The site on this bacterial DUF1573 domain-containing protein posed a mixed chemical problem. It combined an aliphatic helix, a glycine-rich loop flanked by opposite charges, and a patch of proline, tyrosine and leucine, so a nanobody had to cover nonpolar surface while accommodating exposed backbone and charged groups. None of the binders described here was made or assayed, and all structures and binding effects are computational predictions.

Target sequence, possibly a single domain of the protein: MRNALIACALIIGLQTGPEMQLVPPKLELHADSAGFAQGRVKVLNRGGEPLQLRKVVPSCKCAAATVLTNPIYPLEVGEILVHINTRDWRDSISTVELEIESNAAPTRYVVTVHRRR

Starting nanobody: QVQLVESGGGLVQAGDSLTLSCAASGRTSSIFAMGWFRQHPGKEREFVASINLKKGTAYYADSVKGRFTISRDDVKNMVYLQMNSLKPEDTAVYYCAALASSWRGGTLVIDEYWGQGTQVTVSS

In silico complex, binder last:
């Protein structure tokens, strides 16, 4: 019985912490004629505490991410701005992953970029 | 499953105080957070204040910190927004919102609920 009370407290704590939802769930971009792509990702906090974004780490040097809203309060929508330089790419389509570090669970976010011919 | 009803809006003068109320009904035991948002004419809805109903912690937008206070009555399932030192820029439709969790087929689902809003108008 005592273990059940502890389990209930832990479940309640998980429900009340910060919770990040990214919209869209993955990003599709098209590079411009100069080879640059940019886009925005909406960050929903569906938890009961402020979401604190610590950093966004791209998988390559070709990309940068800027946190436009921080902290993000419960029910609020924030944004991350993504810039990608494709000029040194060989392929016409490739992906970049963003590791979003916060006080919620770490999240990997996929960005697919289509280059112009 | 959860209904939210705001009350207490109206027309007041700059410097006045006003208290908004939000009554929650339905599956209120599933609610873990409640808050207030506002929408100025022609603009998107913005965060005002929220309260974590499990921990009792309150959060405020910078524009209202020190002037507005969110509080709760757990027995009545009520959340209040005390608005002091009102300014014309506080004129907006104020919405109550709630986050609730439930288990559906072994999965934890979080739903959001919104009231219909109450108009607050602050004249100069």
């Amino acid at each position: 019985m005592r273990n059940a009370l502890i389990a209930c407290a832990l479940i309640i704590g998980l429900q009340t912490g910060p919770e990040m939802q990214l919209v869209p769930p993955k990003l599709e971009l098209h590079a411009d004629s100069a080879g640059f792509a940019q886009g925005r990702v909406k960050v929903l906090n569906r938890g009961g505490e402020p979401l604190q974004l610590r950093k966004v780490v791209p998988s390559c040097k070709c990309a940068a991410a800027t946190v436009l809203t921080n902290p993000i309060y419960p029910l609020e929508v924030g944004e991350i701005l993504v810039h990608i330089n494709t000029r040194d790419w060989r392929d016409s389509i490739s992906t970049v992953e963003l590791e979003i570090e916060s006080n919620a669970a770490p999240t990997r976010y996929v960005v697919t970029v289509h280059r112009r011919r | 499953q959860v209904q939210l009803v705001e009350s207490g809006g109206g027309l007041v003068q700059a410097g006045d105080s006003l208290t908004l109320s939000c009554a929650a009904s339905g599956r209120t035991s599933s609610i873990f957070a409640m808050g207030w948002f506002r929408q100025h004419p022609g603009k998107e809805r913005e965060f005002v204040a929220s309260i974590n109903l499990k921990k009792g912690t309150a959060y405020y937008a910078d524009s209202v910190k020190g002037r507005f206070t969110i509080s709760r009555d757990d027995v009545k399932n009520m959340v209040y927004l005390q608005m002091n030192s009102l300014k014309p820029e506080d004129t907006a439709v104020y919405y109550c919102a709630a986050l609730a969790s439930s288990w559906r087929g072994g999965t934890l689902v979080i739903d959001e609920y919104w009231g219909q809003g109450t108009q607050v108008t602050v004249s100069s």

Residues are numbered sequentially along each chain, not by an antibody scheme. Mutations are always in the binder, and each candidate was built from and compared with the incumbent, the best design at that point. Initially, binder F32, N52 and L99 surrounded the target's R46–G48 loop, framework residues F37 and F47 covered the target's Y73–E76 stretch, and binder K55 and E112 formed salt bridges with target E49 and R46, respectively.

With S101→D/I110→L, predicted affinity was much lower. In CDR3, S101 had hydrogen-bonded to target Q15, and the backbone of I110 to target R46. The candidate could not be placed reliably, so the fate of these bonds was unknown. Leucine retains the backbone groups, but its different branching or the new charge at 101 may have disturbed the loop.

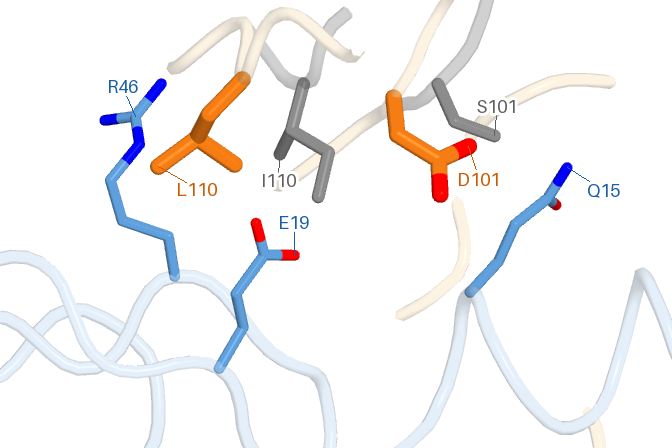
S101→D/I110→L overlaid on the earlier pose near target Q15, E19 and R46, with old side chains gray, new ones orange and target residues blue. These views use one predicted model apiece and draw its polar contacts as dashes; the text counts only contacts that most of the models share.

L99→F/S101→R greatly reduced predicted binding. CDR3 residue L99 had lain against target R46, G47 and L75, bridging the glycine loop and the nonpolar patch. No dependable binding mode emerged. Both replacements were larger, so crowding was plausible, as was repulsion between the new arginine and target R46.

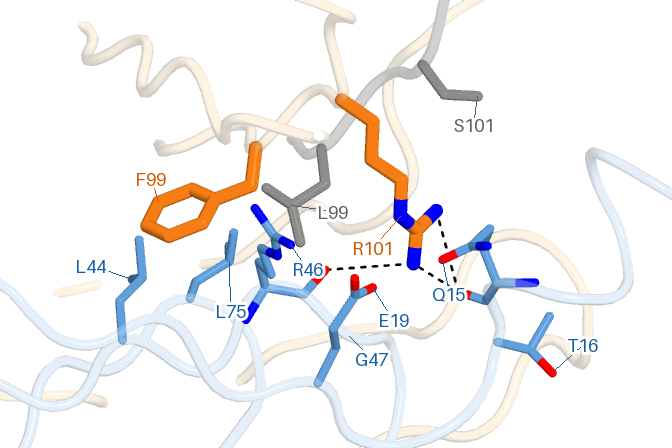
L99→F/S101→R with target Q15, R46, G47 and L75.

The modelled interface deteriorated sharply with Y59→R/S101→T, leaving the binder's position uncertain. In CDR2, Y59 had rested on target P50 and Y73, ring-shaped partners that a flexible, charged arginine might cover poorly. Threonine kept a hydroxyl at 101, but its separate effect could not be judged.

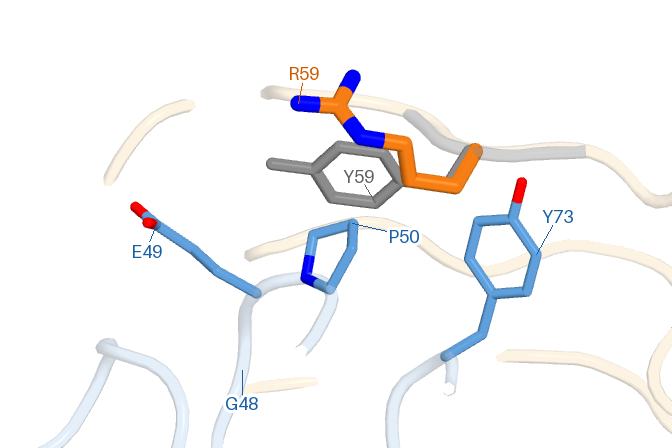
Y59→R superimposed on the earlier pose beside target E49, P50 and Y73.

F32→Y/L99→I was predicted to be harmful. F32, in CDR1, had packed against target Q15, G47 and G48, sharing G47 with binder L99. The candidate added a hydroxyl on one side of this loop and moved a branch point on the other. Without a trustworthy model of the complex, neither change could be singled out.

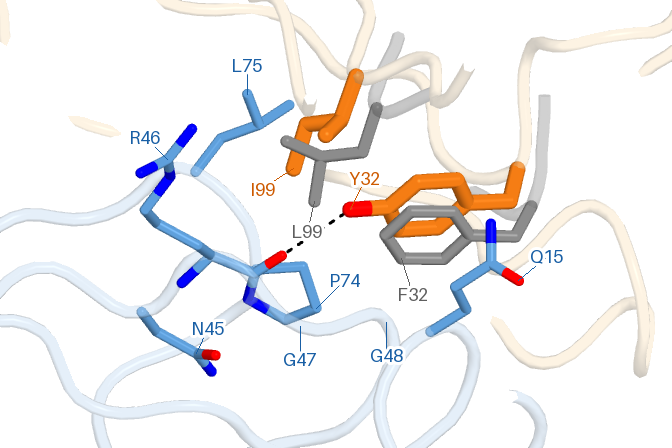
F32→Y/L99→I around target Q15, R46, G47, G48 and L75.

Predicted affinity was also lower for A98→Y/I110→Y, and its orientation was unresolved. In CDR3, A98 had only grazed target L75, while I110 had bonded to target R46 through its backbone. Two bulky rings may have been incompatible with the loop conformation that supported this bond.

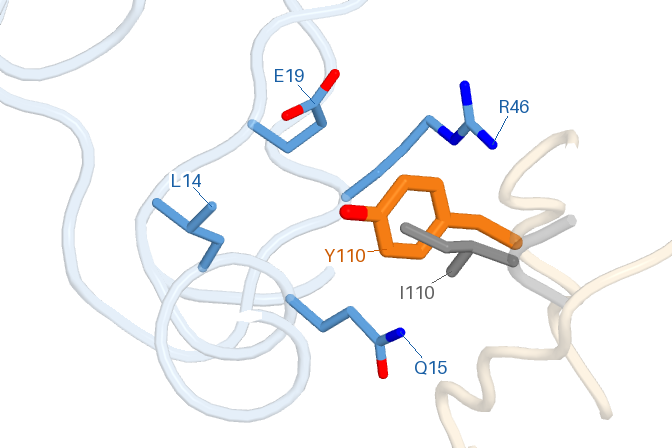
I110→Y near target L14, Q15, E19 and R46.

N52→F/D111→P was expected to hurt binding severely. The CDR2 residue N52 had hydrogen-bonded to the backbone of target T16 and G48, which a phenyl side chain cannot do. D111 had made only marginal contact with target R46, although proline could have distorted CDR3 next to I110. No convincing complex was obtained.

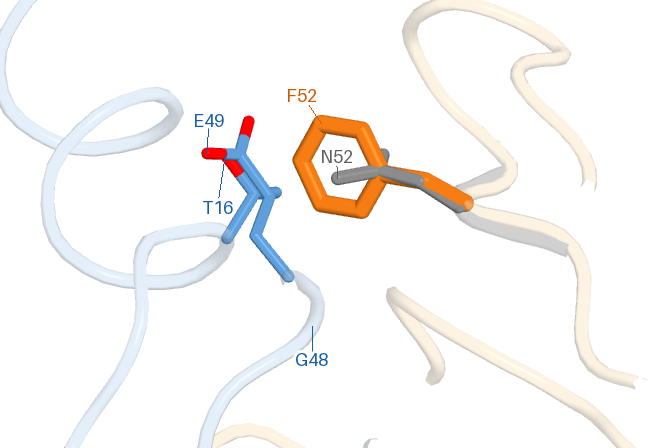
N52→F, laid onto the earlier pose, with target T16, G48 and E49.

For S50→M/N52→Y, predicted binding was again greatly reduced, with no settled placement. S50, in CDR2, had sat at the edge of contact with target P74. Methionine demanded more room there, and tyrosine probably could not reproduce the short reach from N52 to the target backbone. Both aromatic replacements of N52 had thus fared badly, though neither was tried alone.

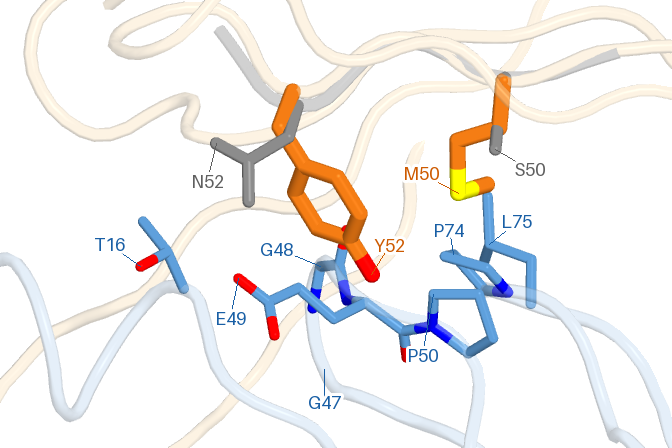
S50→M/N52→Y overlaid on the earlier pose near target T16, G48, P50 and P74.

F32→H/I110→L lowered predicted affinity. Histidine offered a smaller, more polar ring to target Q15, G47 and G48, and leucine altered the residue whose backbone had held target R46. The binding geometry was too uncertain to show which mattered.

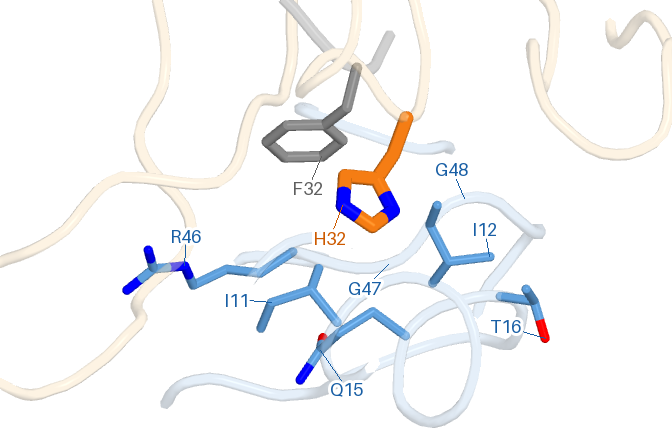
F32→H beside target Q15, R46, G47 and G48.

With F32→Y/D111→T, predicted affinity was higher. Y32 kept the packing on target G47 and G48, contacted target L14 in place of Q15, and gained a hydrogen bond to the backbone of target R46. T111, like the aspartate, scarcely reached target R46. Binder N52 gained bonds to target E49 and the Q15 backbone, and binder K54 shifted from target T16 to Q15. A ring that both covered the glycines and bonded to nearby backbone offered a plausible explanation, though it was not isolated. Its earlier poor showing may have reflected the accompanying L99→I. This candidate became the incumbent.

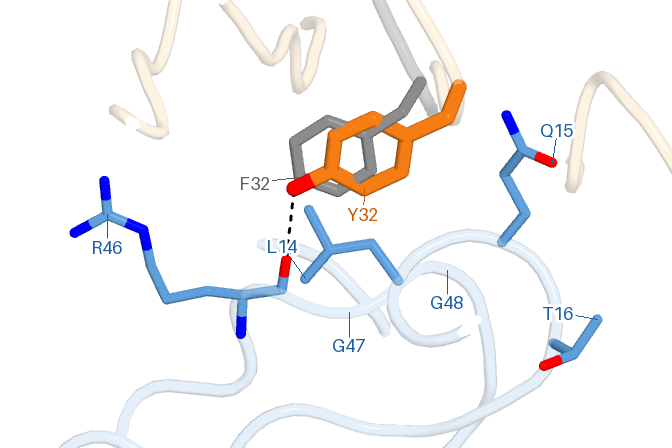
F32→Y with target L14, Q15, R46, G47 and G48.

S50→G/Y59→H was predicted to be very harmful and yielded no reliable complex. In the incumbent, Y59 hydrogen-bonded to target E49 and packed on E49, P50 and Y73. Histidine may have been too short to span these partners, while glycine removed the small side chain near target P74 and could have loosened CDR2.

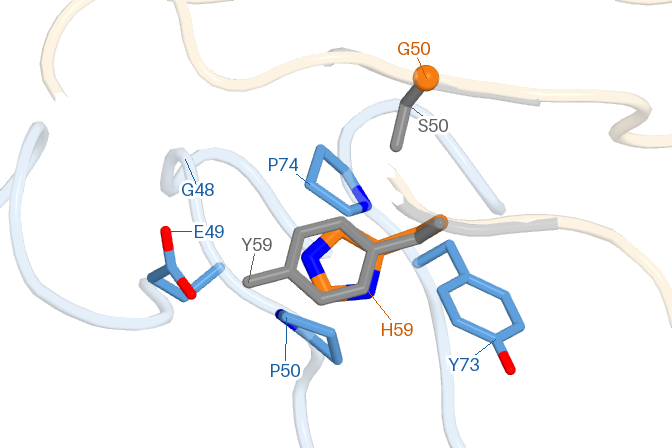
S50→G/Y59→H placed on the earlier pose near target E49, P50, Y73 and P74.

The modelled interface improved with A33→V/I110→V. In CDR1, A33 had merely brushed target G48, whereas V33 packed against target P74 and L75. V110 preserved the isoleucine's packing on target L14 and R46 and its backbone bond to R46. Binder S50 also gained a hydrogen bond to the backbone of target P74, and binder Y59 now contacted that proline. The pattern suggested better filling of the nonpolar patch, although the mutations were not separated. Both were carried forward.

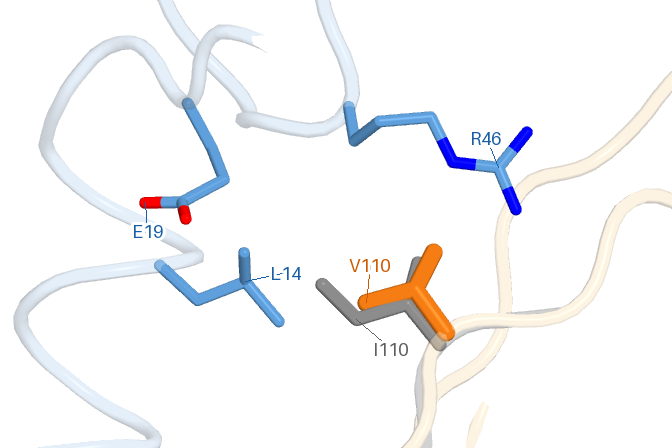
I110→V next to target L14, E19 and R46.

Predicted binding was much reduced by Y32→D/L108→P, and the binder could not be positioned with confidence. Y32 had covered target L14, Q15, G47 and G48 while bonding to the R46 backbone, and CDR3 residue L108 had lain along target L10, I11 and L14. A short carboxylate and a rigid proline were probably poor substitutes on these largely nonpolar surfaces.

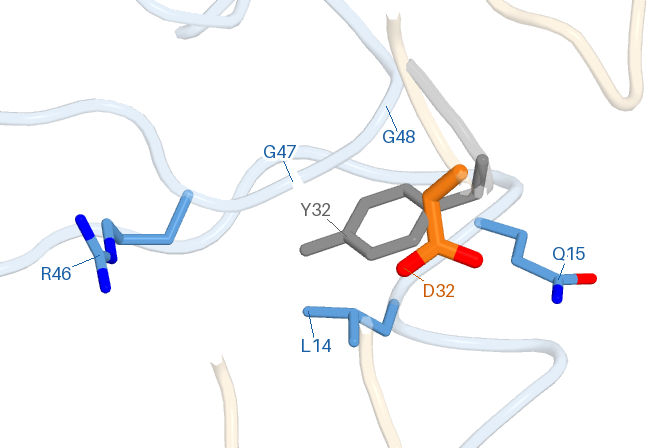
Y32→D superimposed on the earlier pose with target L14, Q15, R46, G47 and G48.

S50→R/Y59→L gave far lower predicted affinity and an ill-defined complex. Arginine was probably too large for the spot where S50 bonded to the backbone of target P74. Leucine lacked both the hydroxyl that Y59 had offered target E49 and the ring it had set against target P50, Y73 and P74.

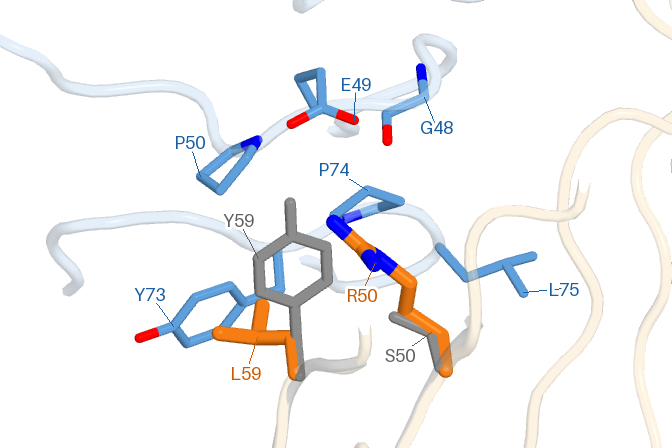
S50→R/Y59→L overlaid on the earlier pose among target E49, P50, Y73 and P74.

W103→Y/E112→I, both in CDR3, was expected to help binding. Y103 retained the tryptophan's contacts with target A7 and L10 but not I11. I112 gave up the packing and salt bridge with target R46 and lay against target L44, while binder S50 gained contact with target L75. Binder N52 and Y59 lost their bonds to target E49, and V110 lost its backbone bond to target R46. Nonpolar burial may have outweighed polar interactions that compete with water, but the contacts did not fully explain the gain. The candidate replaced the incumbent.

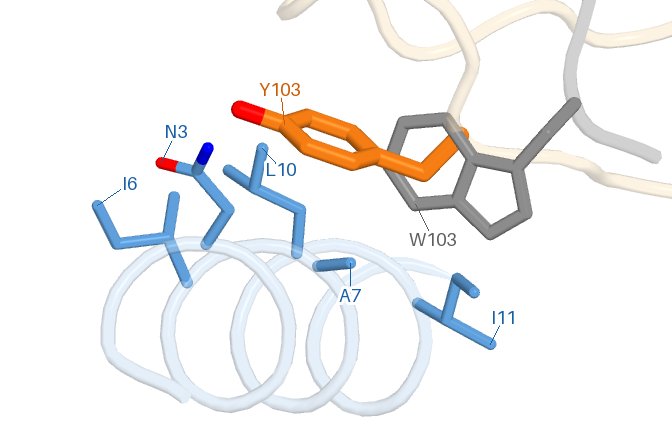
W103→Y by the target helix, including A7, L10 and I11.

Y32→H/S50→D made the modelled interface deteriorate greatly, and no credible binding mode remained. Histidine probably could not match the reach of Y32, which packed on target L14, Q15 and G47 and bonded to the R46 backbone. Aspartate introduced a charge where S50 had met target L75 and the P74 backbone, a likely desolvation cost.

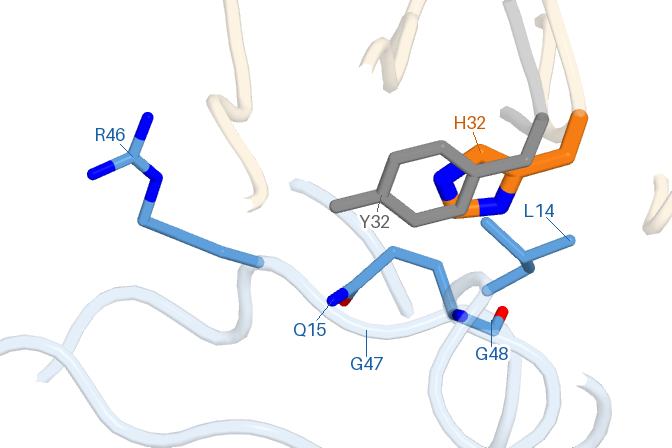
Y32→H near target L14, Q15, R46 and G47.

Predicted affinity was lower with L99→A/S101→P. L99 had packed on target R46 and L75, but alanine only skimmed L75. P101 packed on target I11, which the serine had hardly reached. Elsewhere, binder V33 lost contact with target P74, and binder S50 and A97 with target L75, suggesting that the nonpolar patch had loosened.

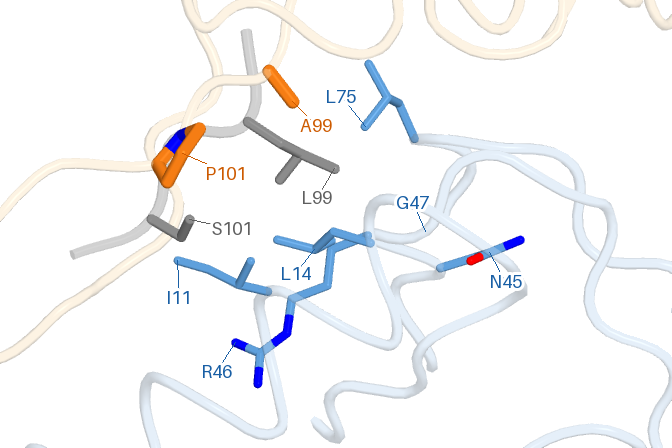
L99→A/S101→P with target I11, L14, R46 and L75.

L99→A/G106→Y likewise reduced predicted binding. A99 still contacted target L75 but not R46, and CDR3 position 106 made no persistent target contact as either residue. Binder V33 moved from target P74 to G48, Y32 left target L14, and the salt bridge from binder E44 to target K42 disappeared. New contacts from binder F37 to target E76 and binder S50 to target P74 did not compensate. Shortening L99, common to this candidate and the previous one, was the likeliest cause.

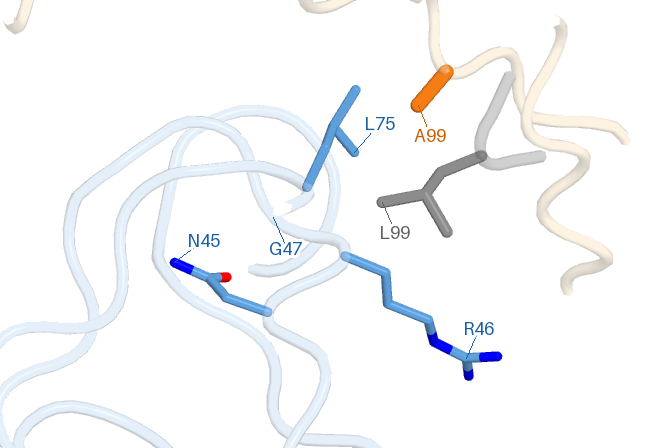
L99→A beside target N45, R46, G47 and L75.

T57→S/T111→D left predicted binding essentially unchanged, and the incumbent was kept. Neither CDR2 position 57 nor CDR3 position 111 engaged the target steadily before or after, although binder Y59 regained its bond to target E49. The apparent harmlessness of restoring D111 suggested that Y32 had supplied most of their earlier joint gain.

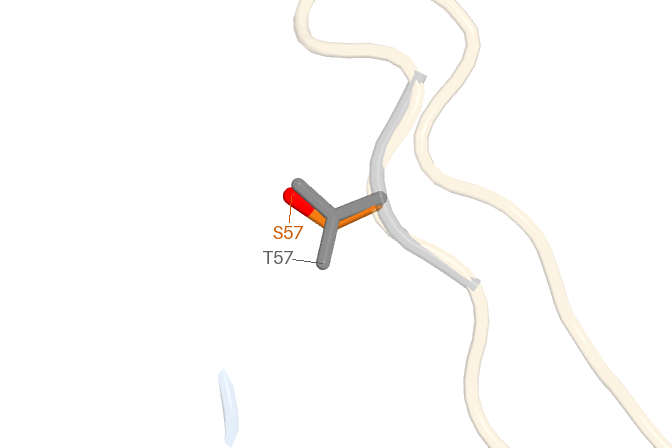
T57→S, with no target residue close enough to be drawn.

The best design overall carried F32→Y/A33→V/W103→Y/I110→V/D111→T/E112→I. Its predicted binding was greatly improved over the start, and its interface was modelled with confidence.

Final sequence: QVQLVESGGGLVQAGDSLTLSCAASGRTSSIYVMGWFRQHPGKEREFVASINLKKGTAYYADSVKGRFTISRDDVKNMVYLQMNSLKPEDTAVYYCAALASSYRGGTLVVTIYWGQGTQVTVSS

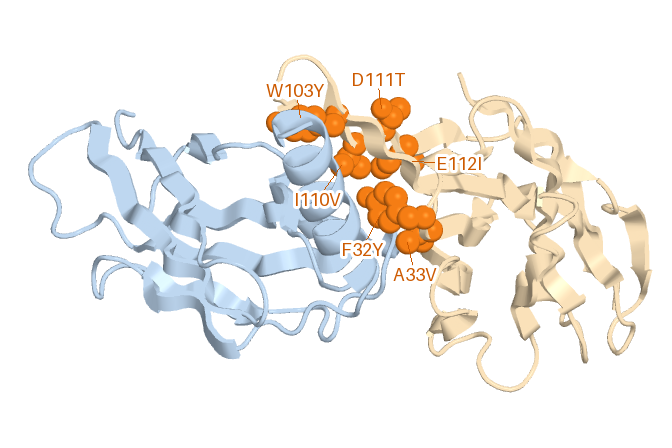
The whole final complex, with the target pale blue, the binder pale orange and side chains that differ from the start as orange spheres.

The predictions favored closely fitted nonpolar packing, supported by hydrogen bonds to the target backbone. At the target's glycine loop, this meant tyrosine at binder position 32, a compact amide at 52, and leucine at 99 to span target R46 and L75. The target's P50 and Y73–L75 surface was best served by valine at 33, a small hydroxyl at 50 and tyrosine at 59, backed by binder F37, F47 and A97. Binder Y103, L108 and V110 covered the target helix, and I112 reached target L44. Salt bridges from binder E44 and K55 to target K42 and E49 persisted, whereas the one to target R46 appeared dispensable.

The predictions disfavored histidine or aspartate at 32, aromatics at 52, bulk, charge or glycine at 50, loss of the tyrosine at 59 or the leucine at 99, leucine or tyrosine at 110, and proline in CDR3. No candidate that replaced S101 improved either. Because every mutation came with a partner, these preferences remained inferences, firmest where a pattern recurred.